Side-chain swaps in a minibinder against a DUF3795 domain protein

The target is a DUF3795 domain-containing protein from Bacillota, and the sequence used here may be just one domain of it.

Target sequence: MTVMKEILSKCGFRCDLCPAYSENITCDEDKKAVSEGWKRLFGFEIPPEEIECVGCHNKGNHPDNGCPVRPCAVERNIENCGFCDNFECDALKTRTGFLDDYLKKRSVDISTADYERYIVPYESRERMKSIKSKNELDNNLK

Starting binder, a 74-residue minibinder: NHHQQQVSYRHIVWILRQYMKDEGVLEEIKRELKGLKLHQLERFLELIKERIRAEGEITDEEIEEFLEEVKKLQ

Structure prediction before any mutation:
Amino acid sequence: MTVMKEILSKCGFRCDLCPAYSENITCDEDKKAVSEGWKRLFGFEIPPEEIECVGCHNKGNHPDNGCPVRPCAVERNIENCGFCDNFECDALKTRTGFLDDYLKKRSVDISTADYERYIVPYESRERMKSIKSKNELDNNLK
Amino acid sequence: NHHQQQVSYRHIVWILRQYMKDEGVLEEIKRELKGLKLHQLERFLELIKERIRAEGEITDEEIEEFLEEVKKLQ
């Protein structure tokens, strides 16, 4: 019930809203629900024991262990891709666009409950563009 | 319920961005949707989904017509 403040992944996902984020997991049933929901919506085959995510700013489990964005941003020592001089690279475009890849023709079949739980956390494309634009404006005003 | 109105609003906008062609019309529709009650938003979503399921697409004009229809609901 505690309201968690906004926590952004390296690619702009809302970890505070993500059902896989460790602060949002309270029991094994939570892990099973996310595993099943991700499979139902995205076709992911991630077992419950691999669901819990520590977030991009911590070492530990990340359910998408093949993500190219997190290791790149970590090596560059940037808070997120909105601080990267190579914005918007292909890796980021793929990451922020994955909802279109998986859900484009299925969007009309998604309930509002599934939208809130499994889509909203990952709507990052416009958020990242806004962050990048703000950072560019701040740099030009120095 | 204010939270449910916000979620329903965002859900509708997420769908509309996939089908609408005129950004100016979209921005006007977004402003009008913010003024709607939950049952109006839910009905609007139903109408949009039904048309897209039936025809595979929806026009900006049809979306505007559905918006005017749901604004009349009590």
């Amino acid at each position: 019930m505690t309201v968690m403040k906004e926590i952004l992944s390296k690619c702009g996902f809302r970890c505070d809203l993500c059902p896989a984020y460790s602060e949002n997991i309270t029991c094994d049933e939570d892990k099973k629900a996310v595993s099943e929901g991700w499979k139902r919506l995205f076709g992911f085959e991630i077992p419950p024991e691999e669901i819990e995510c520590v977030g991009c700013h911590n070492k530990g489990n990340h359910p998408d262990n093949g993500c190219p964005v997190r290791p790149c941003a970590v090596e560059r020592n940037i808070e997120n891709c909105g601080f990267c001089d190579n914005f918007e690279c292909d890796a980021l475009k793929t990451r922020t666009g994955f909802l279109d890849d998986y859900l484009k023709k299925r969007s009309v079949d998604i309930s509002t409950a599934d939208y809130e739980r499994y889509i909203v956390p990952y709507e990052s494309r416009e958020r990242m563009k806004s962050i990048k634009s703000k950072n560019e404006l701040d740099n030009n005003l120095k | 319920n204010h939270h449910q109105q916000q979620v329903s609003y965002r859900h509708i906008v997420w769908i509309l961005r996939q089908y609408m062609k005129d950004e100016g019309v979209l921005e006007e529709i977004k402003r009008e949707l913010k003024g709607l009650k939950l049952h109006q938003l839910e009905r609007f979503l139903e109408l949009i989904k039904e048309r897209i399921r039936a025809e595979g697409e929806i026009t900006d004009e049809e979306i505007e017509e559905f918006l005017e229809e749901v604004k009349k609901l009590q």

The site is a largely helical stretch of the target from Asp100 to Arg127, where hydrophobic side chains such as Leu103, Val108, Ile110, Tyr115 and Ile119 lie among polar and charged ones. The starting binder faces it with helix 1, including Arg10, His11 and Trp14, and with Lys49, Ile52 and Arg53 of helix 3.

All structures here, and all verdicts on whether binding rises, falls or holds, come from computation rather than measurement. Each round applies one or more swaps to the best design so far, called the reference. Swaps always refer to binder residues.

Round 1. S8V, Q18L, Y19E and E55N are evaluated together, and the predicted effect on binding is favorable. On helix 1, Gln18 had a hydrogen bond to the target's Ser107, whereas Leu18 rests against the target's Asp100. Tyr19 skimmed the target's Lys104, Ser107 and Val108, and Glu19 skims only Ser107. Position 8 grazes the target's Thr112 either way, and position 55 has no lasting contact. Leucine may offer useful nonpolar surface, but no swap can be credited individually. All four carry forward into the new reference.

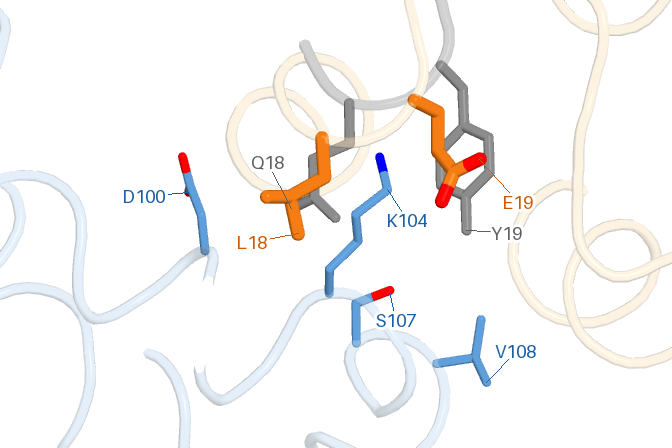
Q18L and Y19E near target Asp100, Lys104, Ser107 and Val108, with old side chains in gray, new ones in orange and target residues in blue. Dashes in these pictures mark polar contacts in a single prediction; the text follows the consensus of the predictions, so the two can differ.

Round 2. Relative to the reference, R10E, I15M, K49I and I52H give a binder predicted to be about equivalent. Glu10 keeps Arg10's contacts with the target's Tyr115, including a backbone hydrogen bond, but loses the target's Val120 and the salt bridge to Glu123. Ile49 gives up Lys49's hydrogen bond to the target's Ile110 backbone, although it and His52 still meet Val108. Met15 settles against the target's Ser107 and Val108, where Ile15 only brushed Ser107. Gains may be offsetting losses. The reference stays.

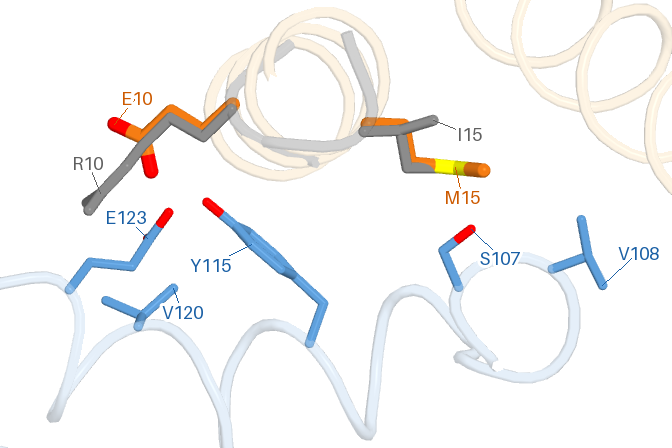
R10E and I15M with target Ser107, Val108, Tyr115, Val120 and Glu123.

Round 3. If R53H is applied, binding is expected to go down. Arg53, on helix 3, donates a hydrogen bond to the backbone of the target's Val108, while His53 makes no lasting contact. Because this swap comes alone, the loss belongs to position 53. Histidine is shorter and usually uncharged, and it probably cannot reach the backbone as arginine does. The swap is dropped.

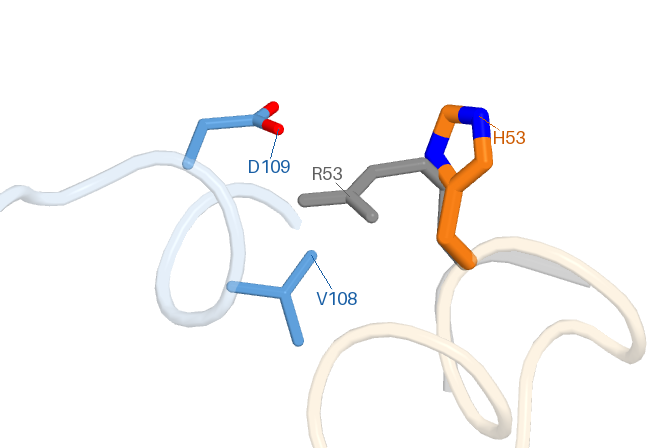
R53H with target Val108 and Asp109.

Round 4. With W14Y and R53M, the design is predicted to bind far worse than the reference. Trp14 lies against the target's Leu103, Ser107, Ile110, Tyr115 and Ile119, and the smaller Tyr14 lets go of Ser107 and Ile110. Met53 has no side-chain hydrogen-bond donor and only grazes the target's Val108. The binder's His11 also loses touch with the target's Ser111. A hydroxyl near a hydrophobic patch may add to the cost of losing Arg53, but the two effects cannot be separated. Neither swap is kept.

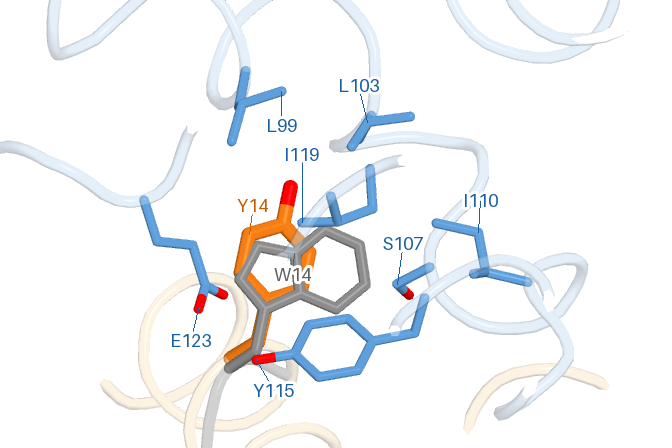
W14Y among target Leu103, Ser107, Ile110, Tyr115 and Ile119.

Round 5. I52R and R53N are assessed as a pair, and the computed call is unfavorable. Ile52 sat against the target's Val108, whereas Arg52 only brushes Leu103. Asn53 trades the hydrogen bond to the target's Val108 backbone for one to Asp109. The binder's Lys49, His11 and Trp14 lose contact with Val108, Ser111 and Ser107, respectively. One new hydrogen bond apparently does not repay a looser hold around Val108, and the reference stands.

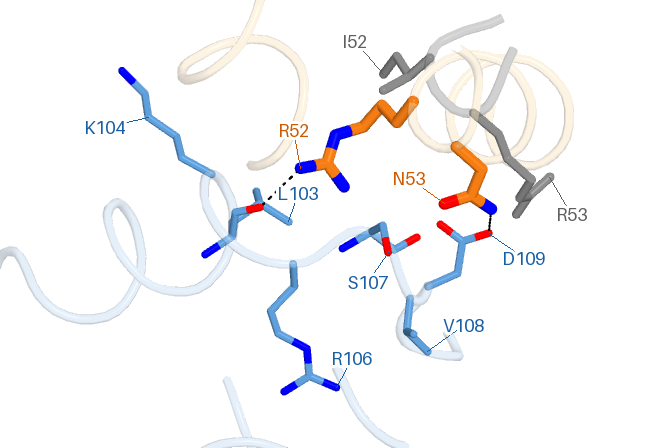
I52R and R53N near target Leu103, Ser107, Val108 and Asp109.

Round 6. V7L, R10W, K49I and R53M make the design a far poorer binder in the prediction. The variant cannot be placed reliably on the target, so its contacts are unknown. The swaps enlarge Val7, which lay against the target's Glu116, and remove the side chains that bond to the target's Glu123 and to the Ile110 and Val108 backbones. Losing polar links on both helices at once may be too much. All four are discarded.

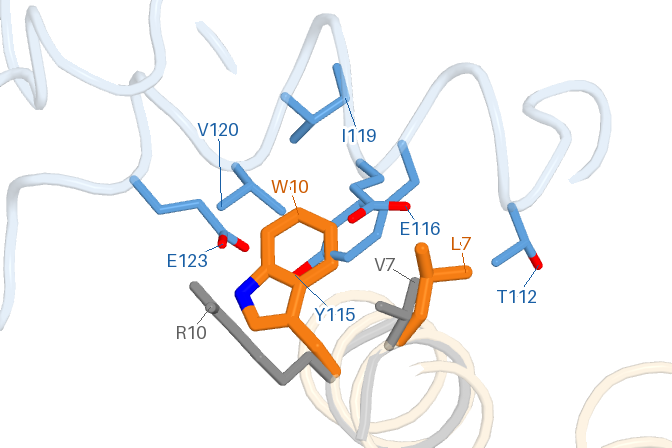
V7L and R10W, laid onto the earlier design's pose, with target Tyr115, Glu116, Val120 and Glu123.

Round 7. With V8Q, H11T, W14Y and R53Y in place, predicted binding falls steeply. Here too the model settles on no trustworthy arrangement. In the reference, Val8 is peripheral, but His11 hydrogen-bonds to the target's Thr112 and Ile110 backbone, and threonine may be too short to do both. Trp14 and Arg53 are replaced as well, so the blame cannot be assigned. The reference is unchanged.

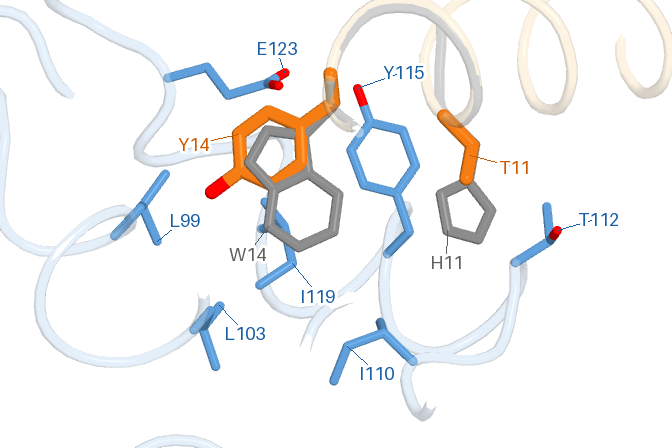
H11T and W14Y, laid onto the earlier design's pose, with target Leu103, Ile110, Thr112, Tyr115 and Ile119.

Round 8. A variant carrying Q4L, V8A, R10H and K49Y is predicted to bind worse than the reference. Positions 4 and 8 had only glancing contact with the target's Thr112, which Ala8 keeps and Leu4 loses. His10 holds the target's Tyr115 but not Val120 or Glu123. Tyr49 leans on the target's Asp109 and Ile110, giving up Lys49's backbone hydrogen bond and its contact with Val108. The binder's Val7 gains Tyr115, but Trp14 loses Ser107, and Ile52 and Arg53 both lose Val108. The bulky ring may be displacing helix 3. Nothing carries forward.

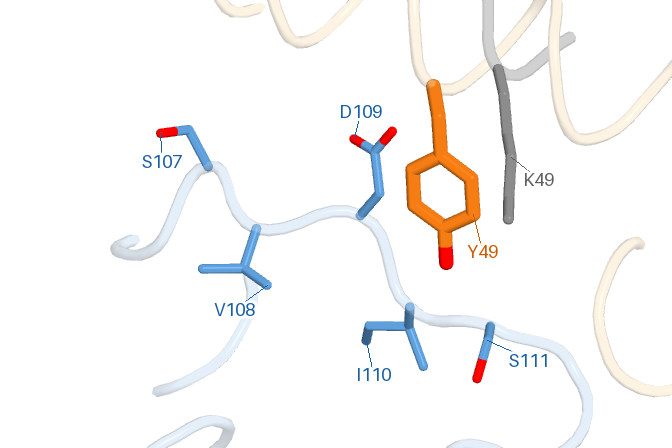
K49Y with target Val108, Asp109, Ile110 and Ser111.

Round 9. F44A is evaluated alone, and the predicted effect is favorable. Neither phenylalanine nor alanine at this helix 3 position makes lasting contact with the target, so the contacts do not explain the gain. Removing the ring might change how the binder's own helices fit together, but that is conjecture. Ala44 joins the reference.

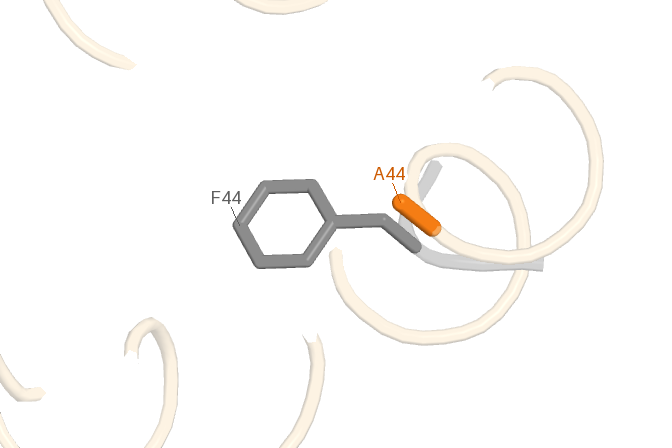
F44A, with no target residue close enough to be drawn.

Round 10. Relative to the reference, Q6E and W14F yield a better predicted binder. Position 6 stays clear of the target before and after. Phe14 keeps Trp14's contacts with the target's Leu103, Tyr115 and Ile119 while releasing Ser107 and Ile110. Tyr14 touched the same residues in round 4, but it carried a hydroxyl and came with R53M. A wholly nonpolar ring plausibly suits this patch, though Glu6 may contribute indirectly. Both swaps enter the reference.

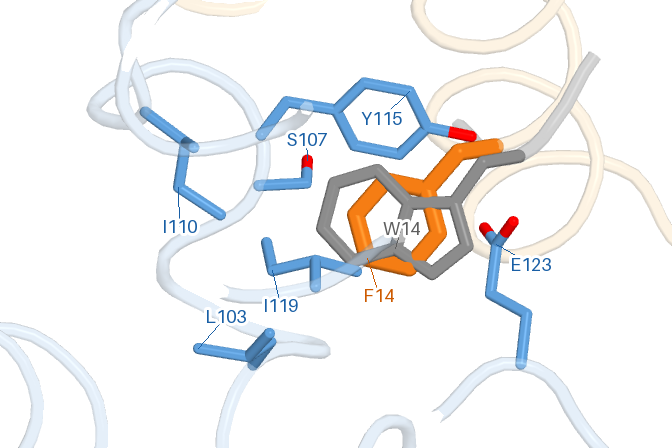
W14F among target Leu103, Ser107, Ile110, Tyr115 and Ile119.

Round 11. If H11Y is applied, modelled binding goes down. Tyr11 keeps the hydrogen bond to the target's Ile110 backbone, adds one to the Ser107 backbone, and lies against Ile110, Thr112 and Tyr115. However, it loses His11's hydrogen bond to Thr112 and its contact with Ser111. The compact histidine ring, which can both donate and accept hydrogen bonds, seems the better fit beside this target loop. His11 stays.

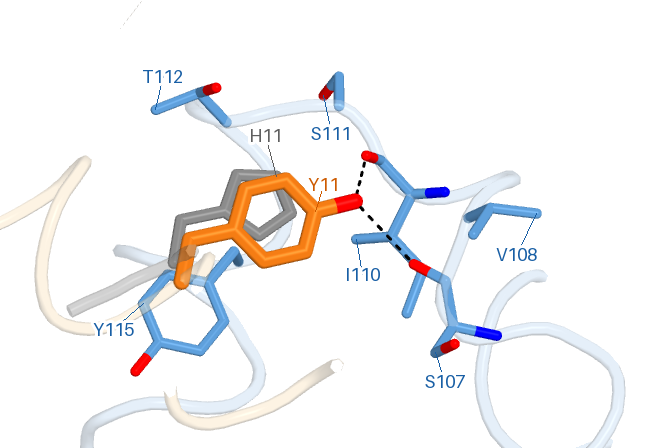
H11Y with target Ser107, Ile110, Ser111, Thr112 and Tyr115.

Round 12. With R10F, H11M, F14M and K49V, the design is expected to bind far worse. No dependable model of the complex emerges. The swaps remove the salt bridge to the target's Glu123, the side-chain hydrogen bonds to Ile110 and Thr112, and the ring that faced Leu103. Hydrophobic side chains presumably cannot stand in for so many directional interactions. The set is rejected.

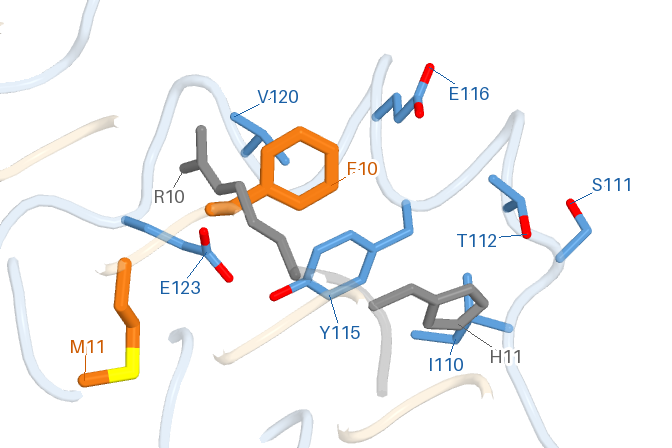
R10F and H11M with target Ile110, Thr112, Tyr115, Val120 and Glu123.

Round 13. Q4K is assessed by itself, and the computed call is neutral. Gln4, near the start of helix 1, only skims the target's Thr112 and Glu116. Lys4 forms no lasting contact, even with that acidic residue nearby. This edge position seems to contribute little, and the reference keeps Gln4.

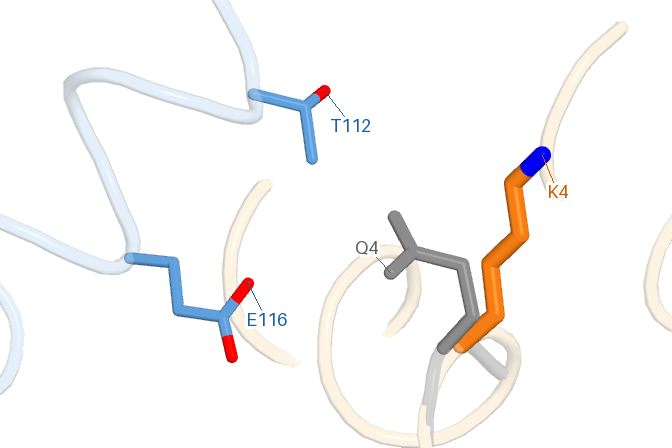
Q4K with target Thr112 and Glu116.

Round 14. V7R, H11L, F14L and I15H are predicted to make a far poorer binder. Its position on the target is too uncertain to read contacts from. All four sit on the binding face of helix 1, where Val7 met the target's Glu116 and Ile15 met Ser107. Leu11 cannot make histidine's side-chain hydrogen bonds, and Leu14 lacks the flat ring, but either is only a possible cause. None is retained.

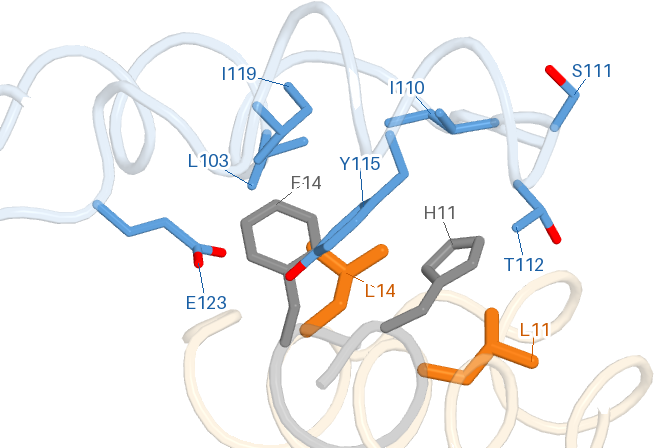
H11L and F14L with target Leu103, Ile110, Thr112, Tyr115 and Ile119.

Round 15. If F14D is introduced, binding is expected to drop sharply. Asp14 touches and hydrogen-bonds to the target's Tyr115, but abandons Leu103 and Ile119 and brings a negative charge close to Glu123. The binder's Val7 gains Tyr115, while His11 loses Ser111 and its hydrogen bonds to Ile110 and Thr112. This lone swap shows how much hangs on position 14: a small acid probably leaves the hydrophobic patch uncovered and unsettles its neighbors. Phe14 remains.

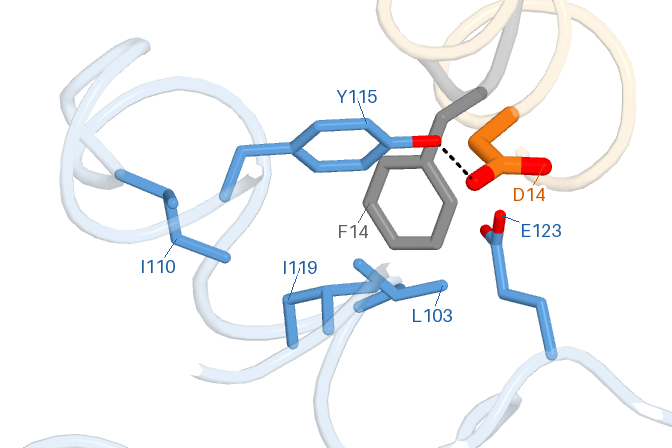
F14D with target Leu103, Ile110, Tyr115, Ile119 and Glu123.

Round 16. The combination F14S, R17K, E19K and L45V is predicted to bind far worse than the reference. Of Phe14's partners on the target, Ser14 keeps only Tyr115. In the current reference, Arg17 forms a salt bridge with the target's Asp100 and Glu19 hydrogen-bonds to Ser107. Lys17 makes no lasting contact, and Lys19 bonds to the target's Lys104 backbone instead. Val45 loses a faint touch on the target's Thr112. The missing ring is a likely contributor, given round 15. The swaps are set aside.

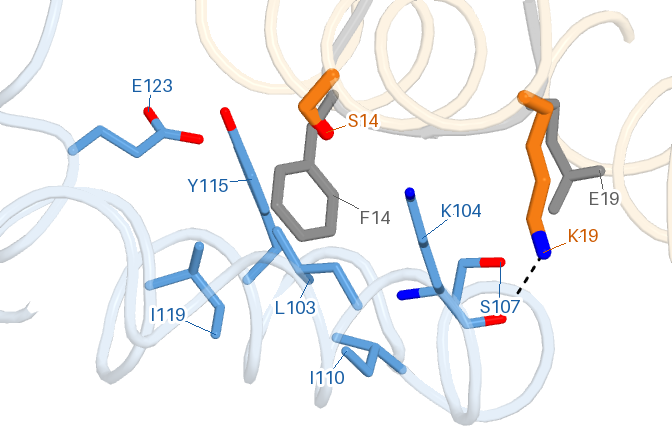
F14S and E19K with target Leu103, Lys104, Ser107, Tyr115 and Ile119.

Round 17. R10N, F14M, I15K and R53L are evaluated together, and the prediction is strongly unfavorable. Asn10 retains the target's Tyr115 but loses Val120 and Glu123, Met14 loses Leu103, and Lys15 and Leu53 lose Ser107 and Val108, respectively. The binder's Lys49 and Ile52 also leave Val108, and His11 leaves Ser111. New contacts appear, from Val7 to Tyr115, from His11 to Ile110 and a salt bridge from Lys49 to Asp109, but apparently they do not compensate. The reference holds.

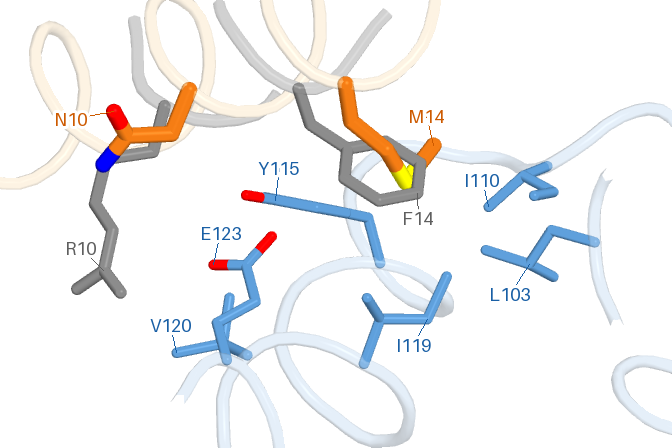
R10N and F14M with target Leu103, Tyr115, Ile119, Val120 and Glu123.

Round 18. Relative to the reference, Q4E, F14I, L18Q and K49E give a much weaker predicted binder. No credible placement on the target is found. Gln4 is marginal, but Phe14 and Leu18 together covered the target's Leu103, with Leu18 also meeting Asp100 and Lys104. Glu49 cannot donate lysine's hydrogen bond to the target's Ile110 backbone and could be repelled by Asp109. These possible causes cannot be separated, and no swap is adopted.

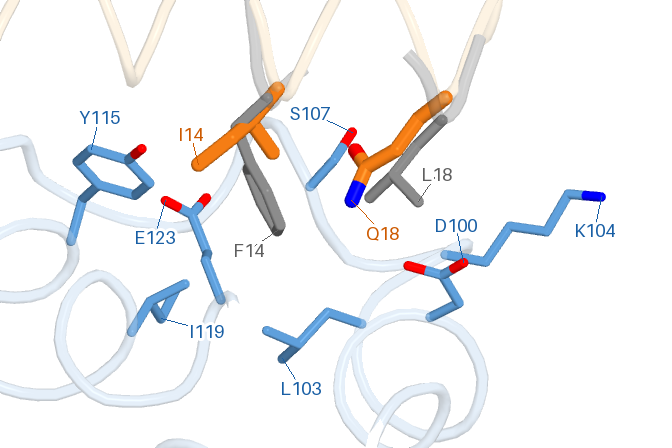
F14I and L18Q, laid onto the earlier design's pose, with target Asp100, Leu103, Lys104, Tyr115 and Ile119.

Round 19. If Q4K, V7N, R10K and E19F are applied, predicted binding goes down a long way. Lys4 again has no lasting contact, and alone it was predicted to be neutral. Asn7 adds a hydrogen bond to the target's Glu116 as the binder's His3 loses its own. Lys10 keeps the target's Tyr115 but, despite its charge, loses Glu123 along with Val120. Phe19 exchanges the hydrogen bond to the target's Ser107 for contact with Lys104. Since round 2 tolerated the same losses at position 10, they may not be the whole explanation. The reference is kept.

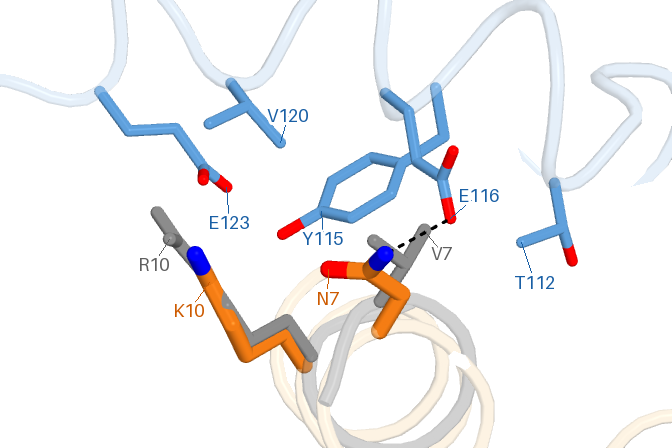
V7N and R10K with target Tyr115, Glu116, Val120 and Glu123.

The best design overall is the one from round 10, carrying Q6E, S8V, W14F, Q18L, Y19E, F44A and E55N. It is predicted to bind far better than the start, and its interface is modelled with confidence.

Final sequence: NHHQQEVVYRHIVFILRLEMKDEGVLEEIKRELKGLKLHQLERALELIKERIRANGEITDEEIEEFLEEVKKLQ

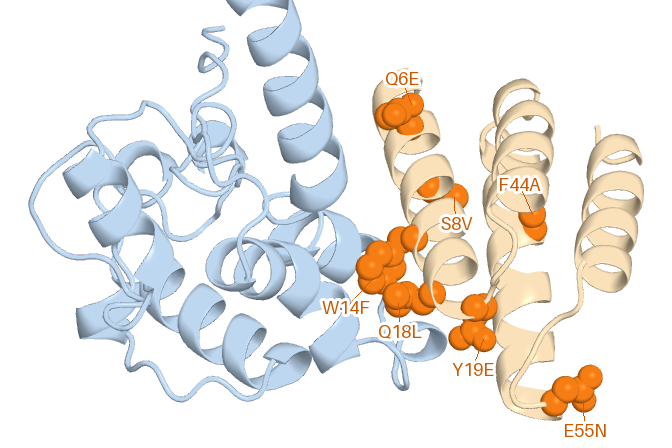
The whole final complex, with the target in pale blue, the binder in pale orange and the side chains that differ from the start as orange spheres.

For this target, the predictions favor a nonpolar aromatic ring at binder position 14, preferably phenylalanine, against the target's Leu103, Tyr115 and Ile119. They favor histidine at 11, bonding to the target's Thr112 and Ile110 backbone, and arginine at 53, reaching the Val108 backbone. Single swaps support all three positions. Alanine at 44 is also preferred to phenylalanine, for reasons the interface does not reveal.

The supporting positions are less certain, because their swaps came in groups. The best model uses Leu18 beside the target's Leu103, Glu19 and Ile15 at Ser107, and Lys49 and Ile52 around Val108. The binder's Arg10 and Arg17 pair with the target's Glu123 and Asp100, though each also lies near a target arginine, while His3 and Val7 meet Glu116. Positions 10, 15, 49 and 52 tolerate one joint replacement, and position 4 accepts lysine.

The predictions argue against small or charged side chains at 14, replacing His11 or Arg53, loosening helix 3 from the target's Val108, and trading several polar links for hydrophobic bulk. A new hydrogen bond is not expected to help when it costs the contacts that already seat the binder.